# Shaping a nanobody against a FeoA-like domain

Our target is a ferrous iron transporter FeoA-like domain-containing protein from Pseudomonadota. The site combines helical residues (Q27, S30, L31, R34, M69), strand residues (I55, F63, A64, I65) and loops, including I36, N66 and the stretch from S48 to P53.

Here is the target: MSEEAEIESDIGKIYRILSLRKCPLSQRVSLYTRGIIPGKEIRLRQISPLGDPLIVEINQQTFAINRDMWSCFDLEECRS

And here is our starting nanobody: QVQLVESGGGVVQAGGSLRLSCAASGSTLPIYSMAWYRQAPGNVRRLVAAISSSTGRTNYEDSVRGRFTISRDNAENTVSLQMNSLKPEDTAIYYCNVVLILPDGPFYTPSWGQGTQVTVSS

Folding the sequences together gives this model.
Amino acid sequence: MSEEAEIESDIGKIYRILSLRKCPLSQRVSLYTRGIIPGKEIRLRQISPLGDPLIVEINQQTFAINRDMWSCFDLEECRS
Amino acid sequence: QVQLVESGGGVVQAGGSLRLSCAASGSTLPIYSMAWYRQAPGNVRRLVAAISSSTGRTNYEDSVRGRFTISRDNAENTVSLQMNSLKPEDTAIYYCNVVLILPDGPFYTPSWGQGTQVTVSS
């Protein structure tokens, strides 16, 4: 089972960030300075043509992030 | 900030060829990928071809496979699109795209050219 298939099923869904503790410390600092923090809702909008970066949306702001960052977020799907 | 200079567009007969070029300059940030997108009137901008700067891996839209070839020159930060066997359906504005790696880790930023017109007459 490829990781691409799992992430593709996440497209369009809204998640709440529960924690960033699995992310490397230096990357957590970069996320925090951009307001990407526990409690925020994040949506995966699309996957770029080469499989990376991922295009995500937080508070109607769009970010292009490394694919490995999606895998290290502790997420809870928001049902609305 | 990065500057993208596109060239090579024009008018060509069906069955003909064109070569688009896009040079990226003025950036100290590493380039992750380079790509060409196109937009026909009344439509959204869509991928044509993309290439990884580090691995040379490519991705092509199905309608151009076998006819178009994307290539890169990392020494000059240039991406080219060789377009053969052109069809009227290929008529569009073609946009250069560069994805840069931001210095603080997980983030990328795209940059876009102004576009170059390709018109294929039957």
């Amino acid at each position: 089972m490829s990781e691409e298939a799992e992430i593709e099923s996440d497209i369009g869904k809204i998640y709440r960030i529960l924690s960033l503790r699995k992310c490397p410390l230096s990357q957590r600092v970069s996320l925090y300075t951009r307001g990407i923090i526990p409690g925020k809702e994040i949506r995966l909008r699309q996957i770029s043509p080469l499989g990376d970066p991922l295009i995500v949306e937080i508070n109607q702001q769009t970010f292009a992030i490394n694919r490995d960052m999606w895998s290290c977020f502790d997420l809870e799907e928001c049902r609305s | 900030q990065v500057q993208l200079v596109e060239s090579g567009g024009g008018v060509v007969q069906a069955g003909g060829s064109l070569r688009l070029s896009c040079a990226a300059s003025g950036s100290t940030l590493p380039i992750y990928s380079m790509a060409w997108y196109r937009q026909a009137p009344g439509n959204v901008r869509r991928l044509v071809a993309a290439i990884s700067s580090s691995t040379g891996r490519t991705n092509y839209e199905d309608s151009v496979r076998g006819r178009f070839t994307i290539s890169r020159d990392n020494a000059e930060n240039t991406v080219s699109l060789q377009m053969n066997s052109l069809k009227p359906e290929d008529t569009a504005i073609y946009y250069c795209n560069v994805v840069l790696i931001l210095p603080d880790g997980p983030f990328y930023t795209p940059s876009w050219g102004q576009g170059t017109q390709v018109t294929v007459s039957s």

Residues are numbered sequentially along each chain, without an antibody numbering scheme. Every structure and binding effect we discuss comes from calculation, not experiment. Each round tests one nanobody mutation against the baseline, the best design so far.

## CDR3 along the target's strands

We begin with P110Y, at a CDR3 proline that makes no lasting contact with the target. The mutant outperforms the starting design in silico and becomes our baseline. Its tyrosine hydrogen-bonds to the target's S48 and rests against P53, I55 and A64. The gain could come from those contacts, or simply from releasing proline's constraint on the backbone.

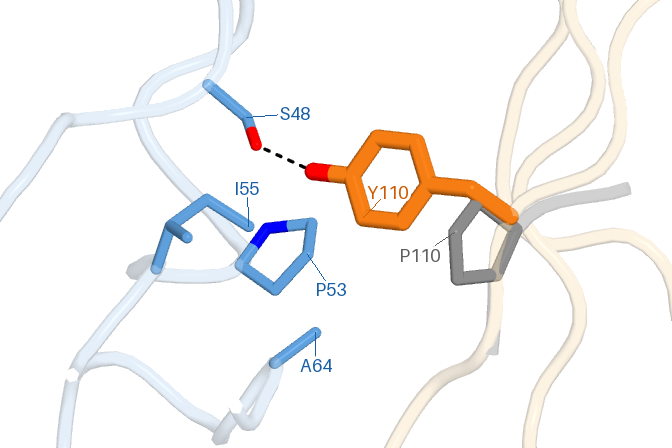
P110Y beside target S48, P53, I55 and A64, with the old side chain gray, the new one orange and target residues blue. These views use one predicted model apiece and draw its polar contacts as dashes; the text goes by what most predictions agree on, which may be fewer bonds.

Next comes Y108F. This tyrosine hydrogen-bonds to the target's D52 and N66, lies against P53, A64, I65 and N66, and pairs its backbone with that of A64. Removing its hydroxyl is predicted to be neutral, so tyrosine stays. Phenylalanine gives up both side-chain hydrogen bonds but keeps the packing and the backbone bond, suggesting that the ring matters more than the hydroxyl.

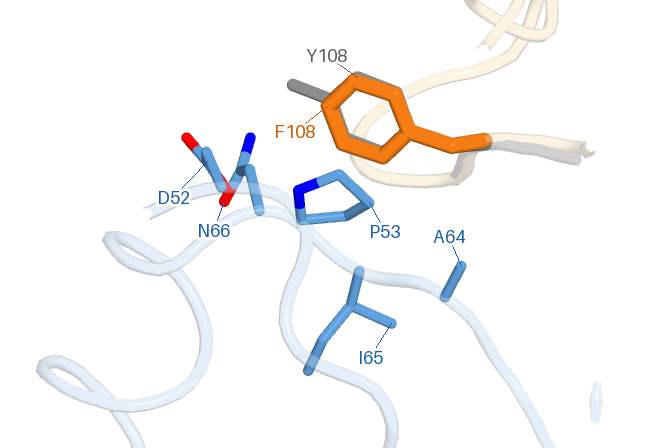
Y108F with target D52, P53, A64, I65 and N66.

Y108L replaces the same ring, with the same contacts, by a branched aliphatic side chain. This is expected to reduce affinity sharply, and we discard it. No reliable binding arrangement emerges, so we cannot inspect new contacts. Plausibly, leucine cannot supply the flat surface this spot needs.

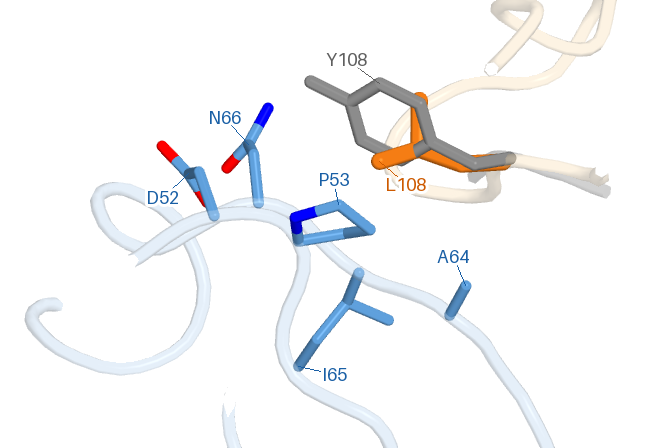
Y108L with target D52, P53, A64, I65 and N66.

## CDR2 and CDR1 at the target's loop

In CDR2, S52G removes a serine side chain that only grazes the target's L50. The prediction is essentially unchanged, and the baseline stands. Glycine is just as marginal a neighbor to L50, so there was probably little to lose.

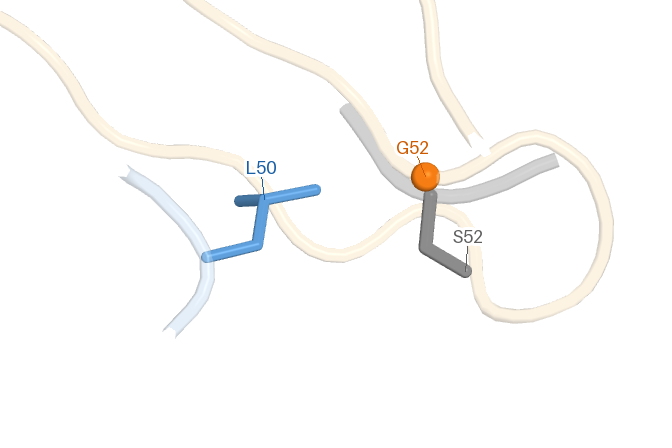
S52G near target L50.

Over in CDR1, Y32N swaps a ring lying against the target's D52 and P53 for a small amide. The mutation is predicted to be beneficial, and we carry it forward. Yet in this model asparagine only brushes those two residues, so the contacts do not explain the gain. Perhaps a compact polar group is easier to accommodate beside the charged D52.

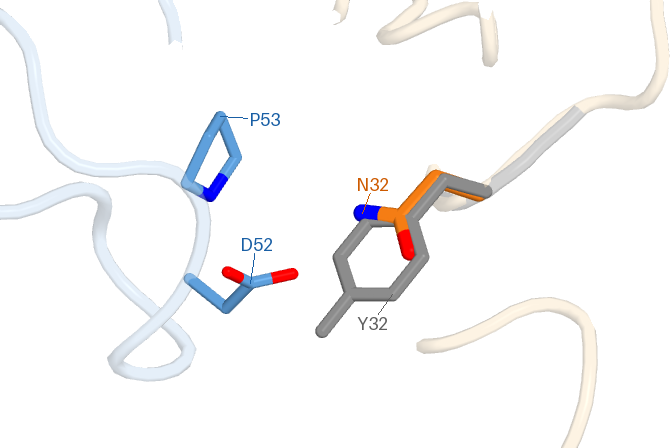
Y32N with target D52 and P53.

## CDR3 against the helical residues

Now consider P106V. The proline sits against the target's Q27 and M69, and its backbone hydrogen-bonds to that of N66. Valine is expected to enhance affinity, and it joins the baseline. It preserves those contacts and also reaches L31, a natural partner for a hydrophobic branch.

Other contacts shift too. The nanobody's G105 gains a backbone hydrogen bond to target N66, its N59 packs against P49, and its D104 against S30. Meanwhile, D104 loses its salt bridge to target R34, and Y108 its hydrogen bond to N66. The benefit may reflect both better packing and a loop that settles differently without proline.

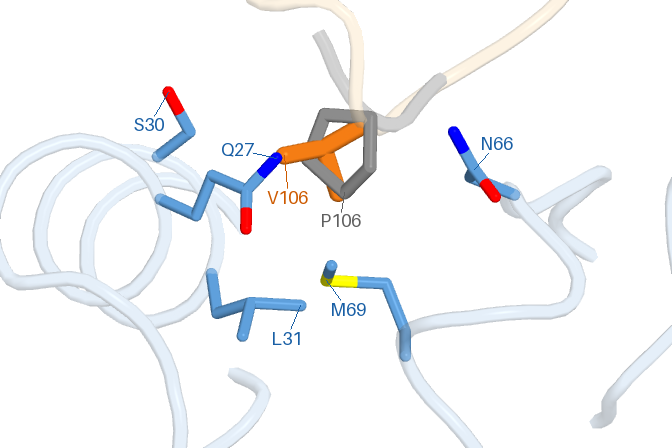
P106V with target Q27, S30, L31, N66 and M69.

## CDR2 and CDR1 around the target's L50 and D52

With S52D, we put a negative charge on the position that skims the target's L50. It neither outperforms nor underperforms in silico, so serine remains. Aspartate hardly engages L50 either. Elsewhere, the nanobody's R57 picks up packing with L50, while Y110 loses touch with A64. Position 52 seems too peripheral for these substitutions to matter.

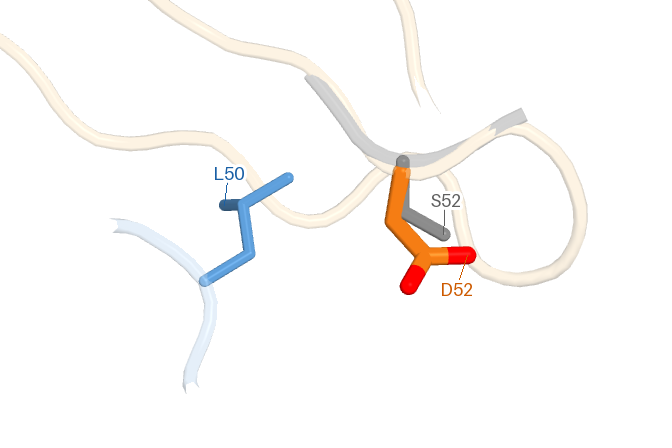
S52D near target L50.

A50P changes a CDR2 alanine that rests directly on the target's L50. The predicted effect is neutral, and we keep alanine. Proline holds that contact and the nanobody's R57 adds one with L50, but N59 loses its hydrogen bond and packing with P49, and Y110 loses its bond to S48. These changes may offset one another, or may each count for little.

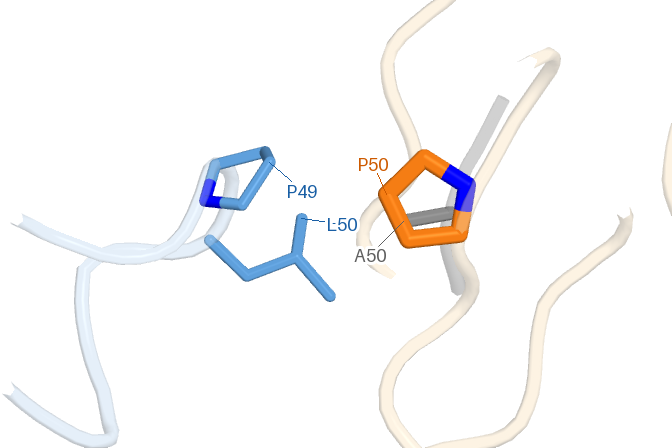
A50P with target P49 and L50.

N32Y puts tyrosine back in CDR1, where the current baseline's asparagine hydrogen-bonds to the backbone of the target's D52. The reversal underperforms in silico, so asparagine stays. Tyrosine leans on D52 without making that bond. We should be cautious about crediting the bond alone, since tyrosine made one in the starting model. Still, both directions of the swap favor the smaller polar residue.

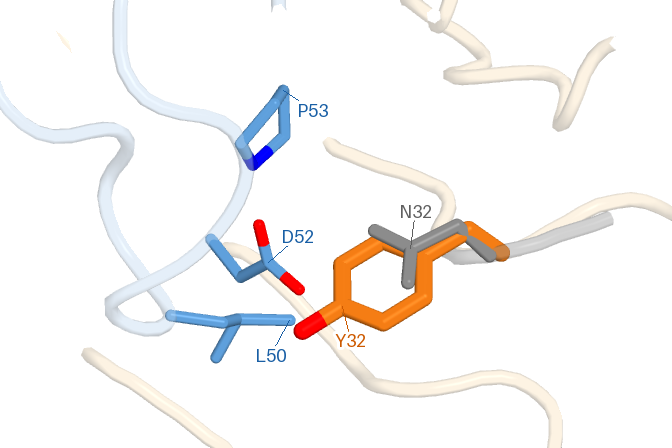
N32Y with target L50, D52 and P53.

## Across the CDR3 loop

L102G strips away a leucine that makes only glancing contact with the target's R34. Predicted affinity holds roughly steady, and the mutation is not adopted. Glycine has no persistent target contact, and the nanobody's Y108 loses its packing against I65. The leucine apparently contributes little to the interface.

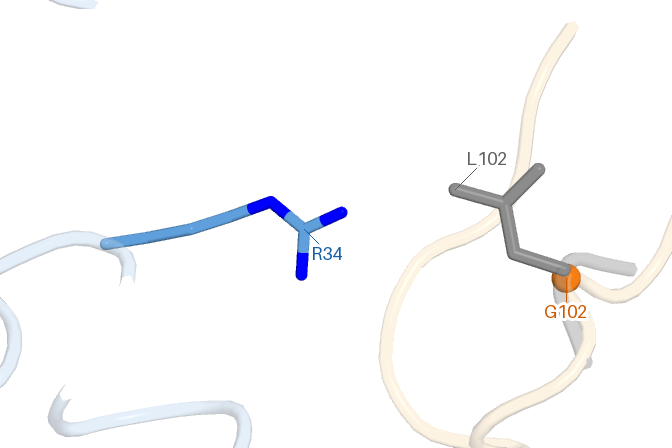
L102G near target R34.

Then we try F107L. This phenylalanine nestles among the target's S30, L31, R34, I36, F63 and I65, a largely hydrophobic cluster. Leucine is predicted to be deleterious and is set aside. It still reaches R34, F63 and I65, but no longer S30, L31 or I36. The likely lesson is that being hydrophobic is not enough: the side chain must also span the pocket.

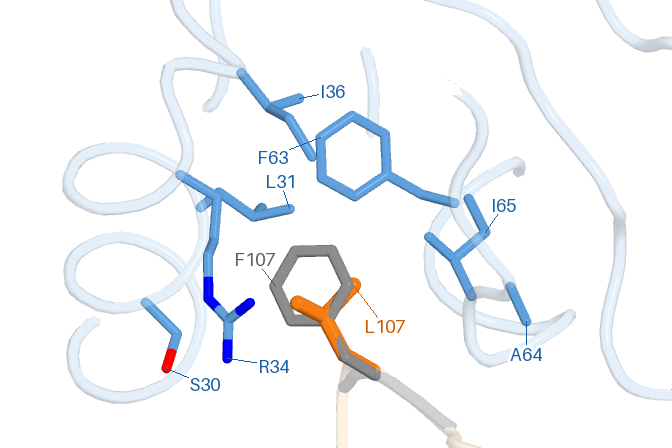
F107L with target S30, L31, R34, I36, F63, A64 and I65.

Y110G removes the tyrosine we introduced, which now hydrogen-bonds to the target's S48 and packs against I55 and A64. The result is predicted to be neutral, and tyrosine is retained. Glycine makes no stable contact at all. That sharpens our reading of the first round: the gain may owe more to removing proline than to anything tyrosine touches.

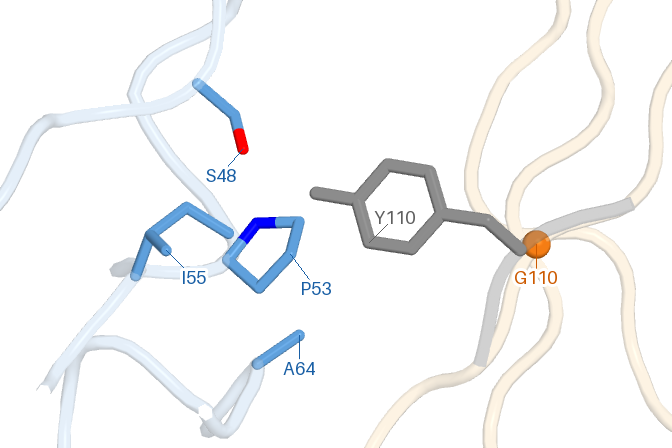
Y110G with target S48, P53, I55 and A64.

Y108W enlarges the ring that hydrogen-bonds to the target's D52 and contacts D52, P53, A64, I65 and N66. This design underperforms in silico by a wide margin, and we leave it behind. Tryptophan keeps the backbone bond to A64 and packing with D52 and P53, but loses the D52 hydrogen bond and packing with A64, I65 and N66. Since phenylalanine was tolerated and leucine was not, the site appears to fit a single aromatic ring.

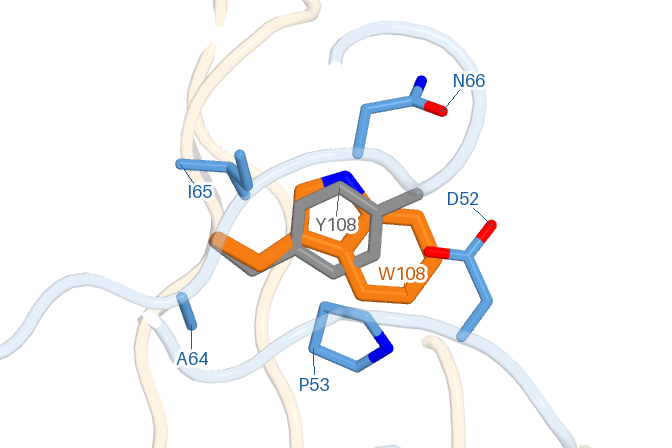
Y108W with target D52, P53, A64, I65 and N66.

V106I adds a carbon to the valine touching the target's Q27, L31 and M69. No appreciable change in affinity is expected, so valine stays. Isoleucine keeps Q27, M69 and the backbone bond to N66, but misses L31. The nanobody's Y108 regains its hydrogen bond to N66 as G105 loses its own. The L31 contact therefore looks dispensable, and having a branched hydrophobic residue in place of proline may be what counts.

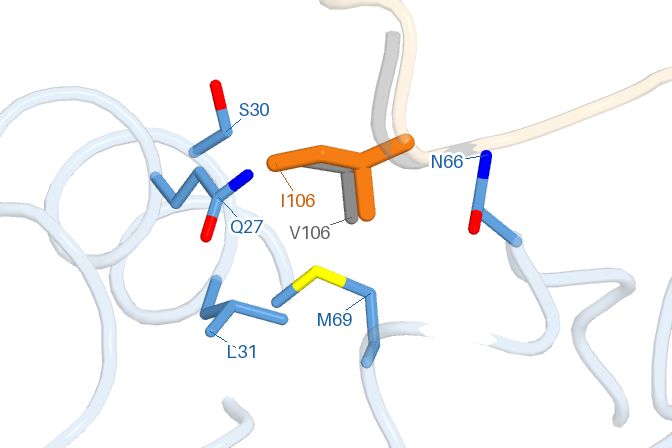
V106I with target Q27, S30, L31, N66 and M69.

## The rim around the target's L50

T58D introduces a charge at a CDR2 threonine that scarcely meets the target's L50. It performs on a par with the baseline in silico and is not kept. Aspartate stays equally peripheral, while the nanobody's N59 loses its packing with P49. This position probably has little say in the interface.

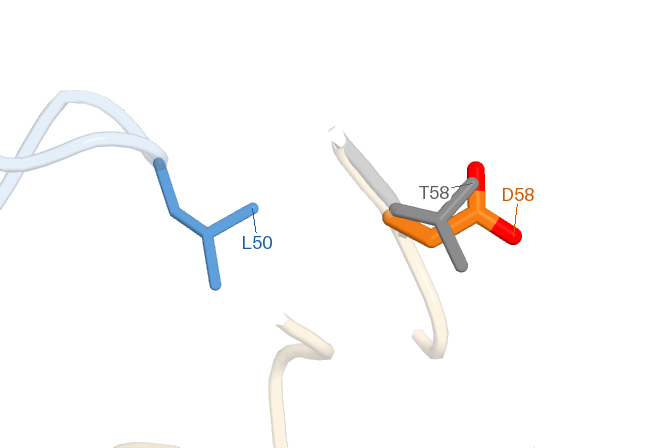
T58D near target L50.

In CDR1, S33V makes a small polar residue at the fringe of the target's L50 bulkier and hydrophobic. It is expected to reduce affinity, so we keep serine. Valine does pack against L50, but the nanobody's R57 loses a hydrogen bond to the L50 backbone. The extra bulk may disturb how this loop is held, at a cost the new contact does not repay.

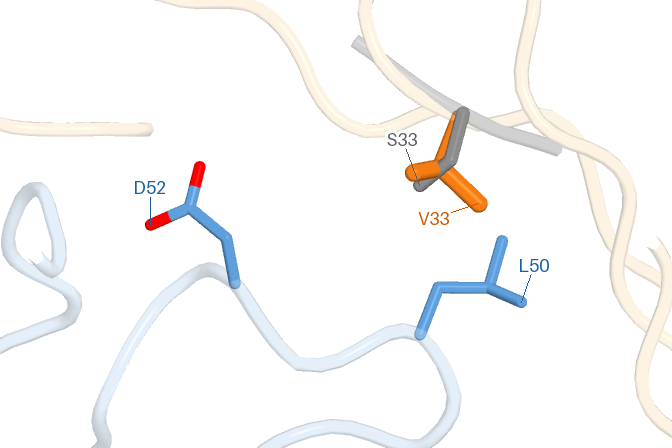
S33V with target L50 and D52.

## The assembled interface

The best design carries P110Y, Y32N and P106V. It far outperforms the starting nanobody in silico, and its interface is predicted with confidence.

Its sequence is: QVQLVESGGGVVQAGGSLRLSCAASGSTLPINSMAWYRQAPGNVRRLVAAISSSTGRTNYEDSVRGRFTISRDNAENTVSLQMNSLKPEDTAIYYCNVVLILPDGVFYTYSWGQGTQVTVSS

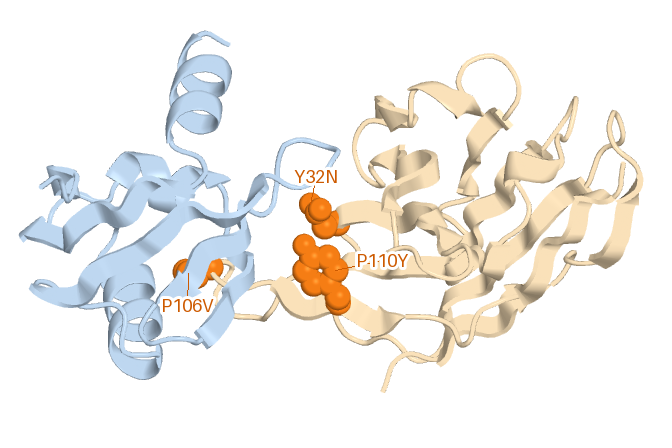
The whole final complex, with the target pale blue, the nanobody pale orange and side chains that differ from the start as orange spheres.

So what does this target want? The predictions favor an interface carried by CDR3. Phenylalanine at nanobody position 107 spans the pocket around the target's L31, I36, F63 and I65. A single aromatic ring at 108, tyrosine or phenylalanine, lies across P53 and A64 to N66. Valine or isoleucine at 106 meets Q27 and M69, while the backbones of 106 and 108 hydrogen-bond to the target's N66 and A64.

Beside the target's L50 and D52, the predictions favor small polar residues: asparagine at nanobody position 32 and serine at 33. Position 110 accepts tyrosine or glycine, and 50, 52, 58 and 102 tolerate the substitutions tried. The choices to avoid, on these predictions, are proline at 106 or 110, tyrosine at 32, valine at 33, leucine at 107 and, above all, leucine or tryptophan at 108.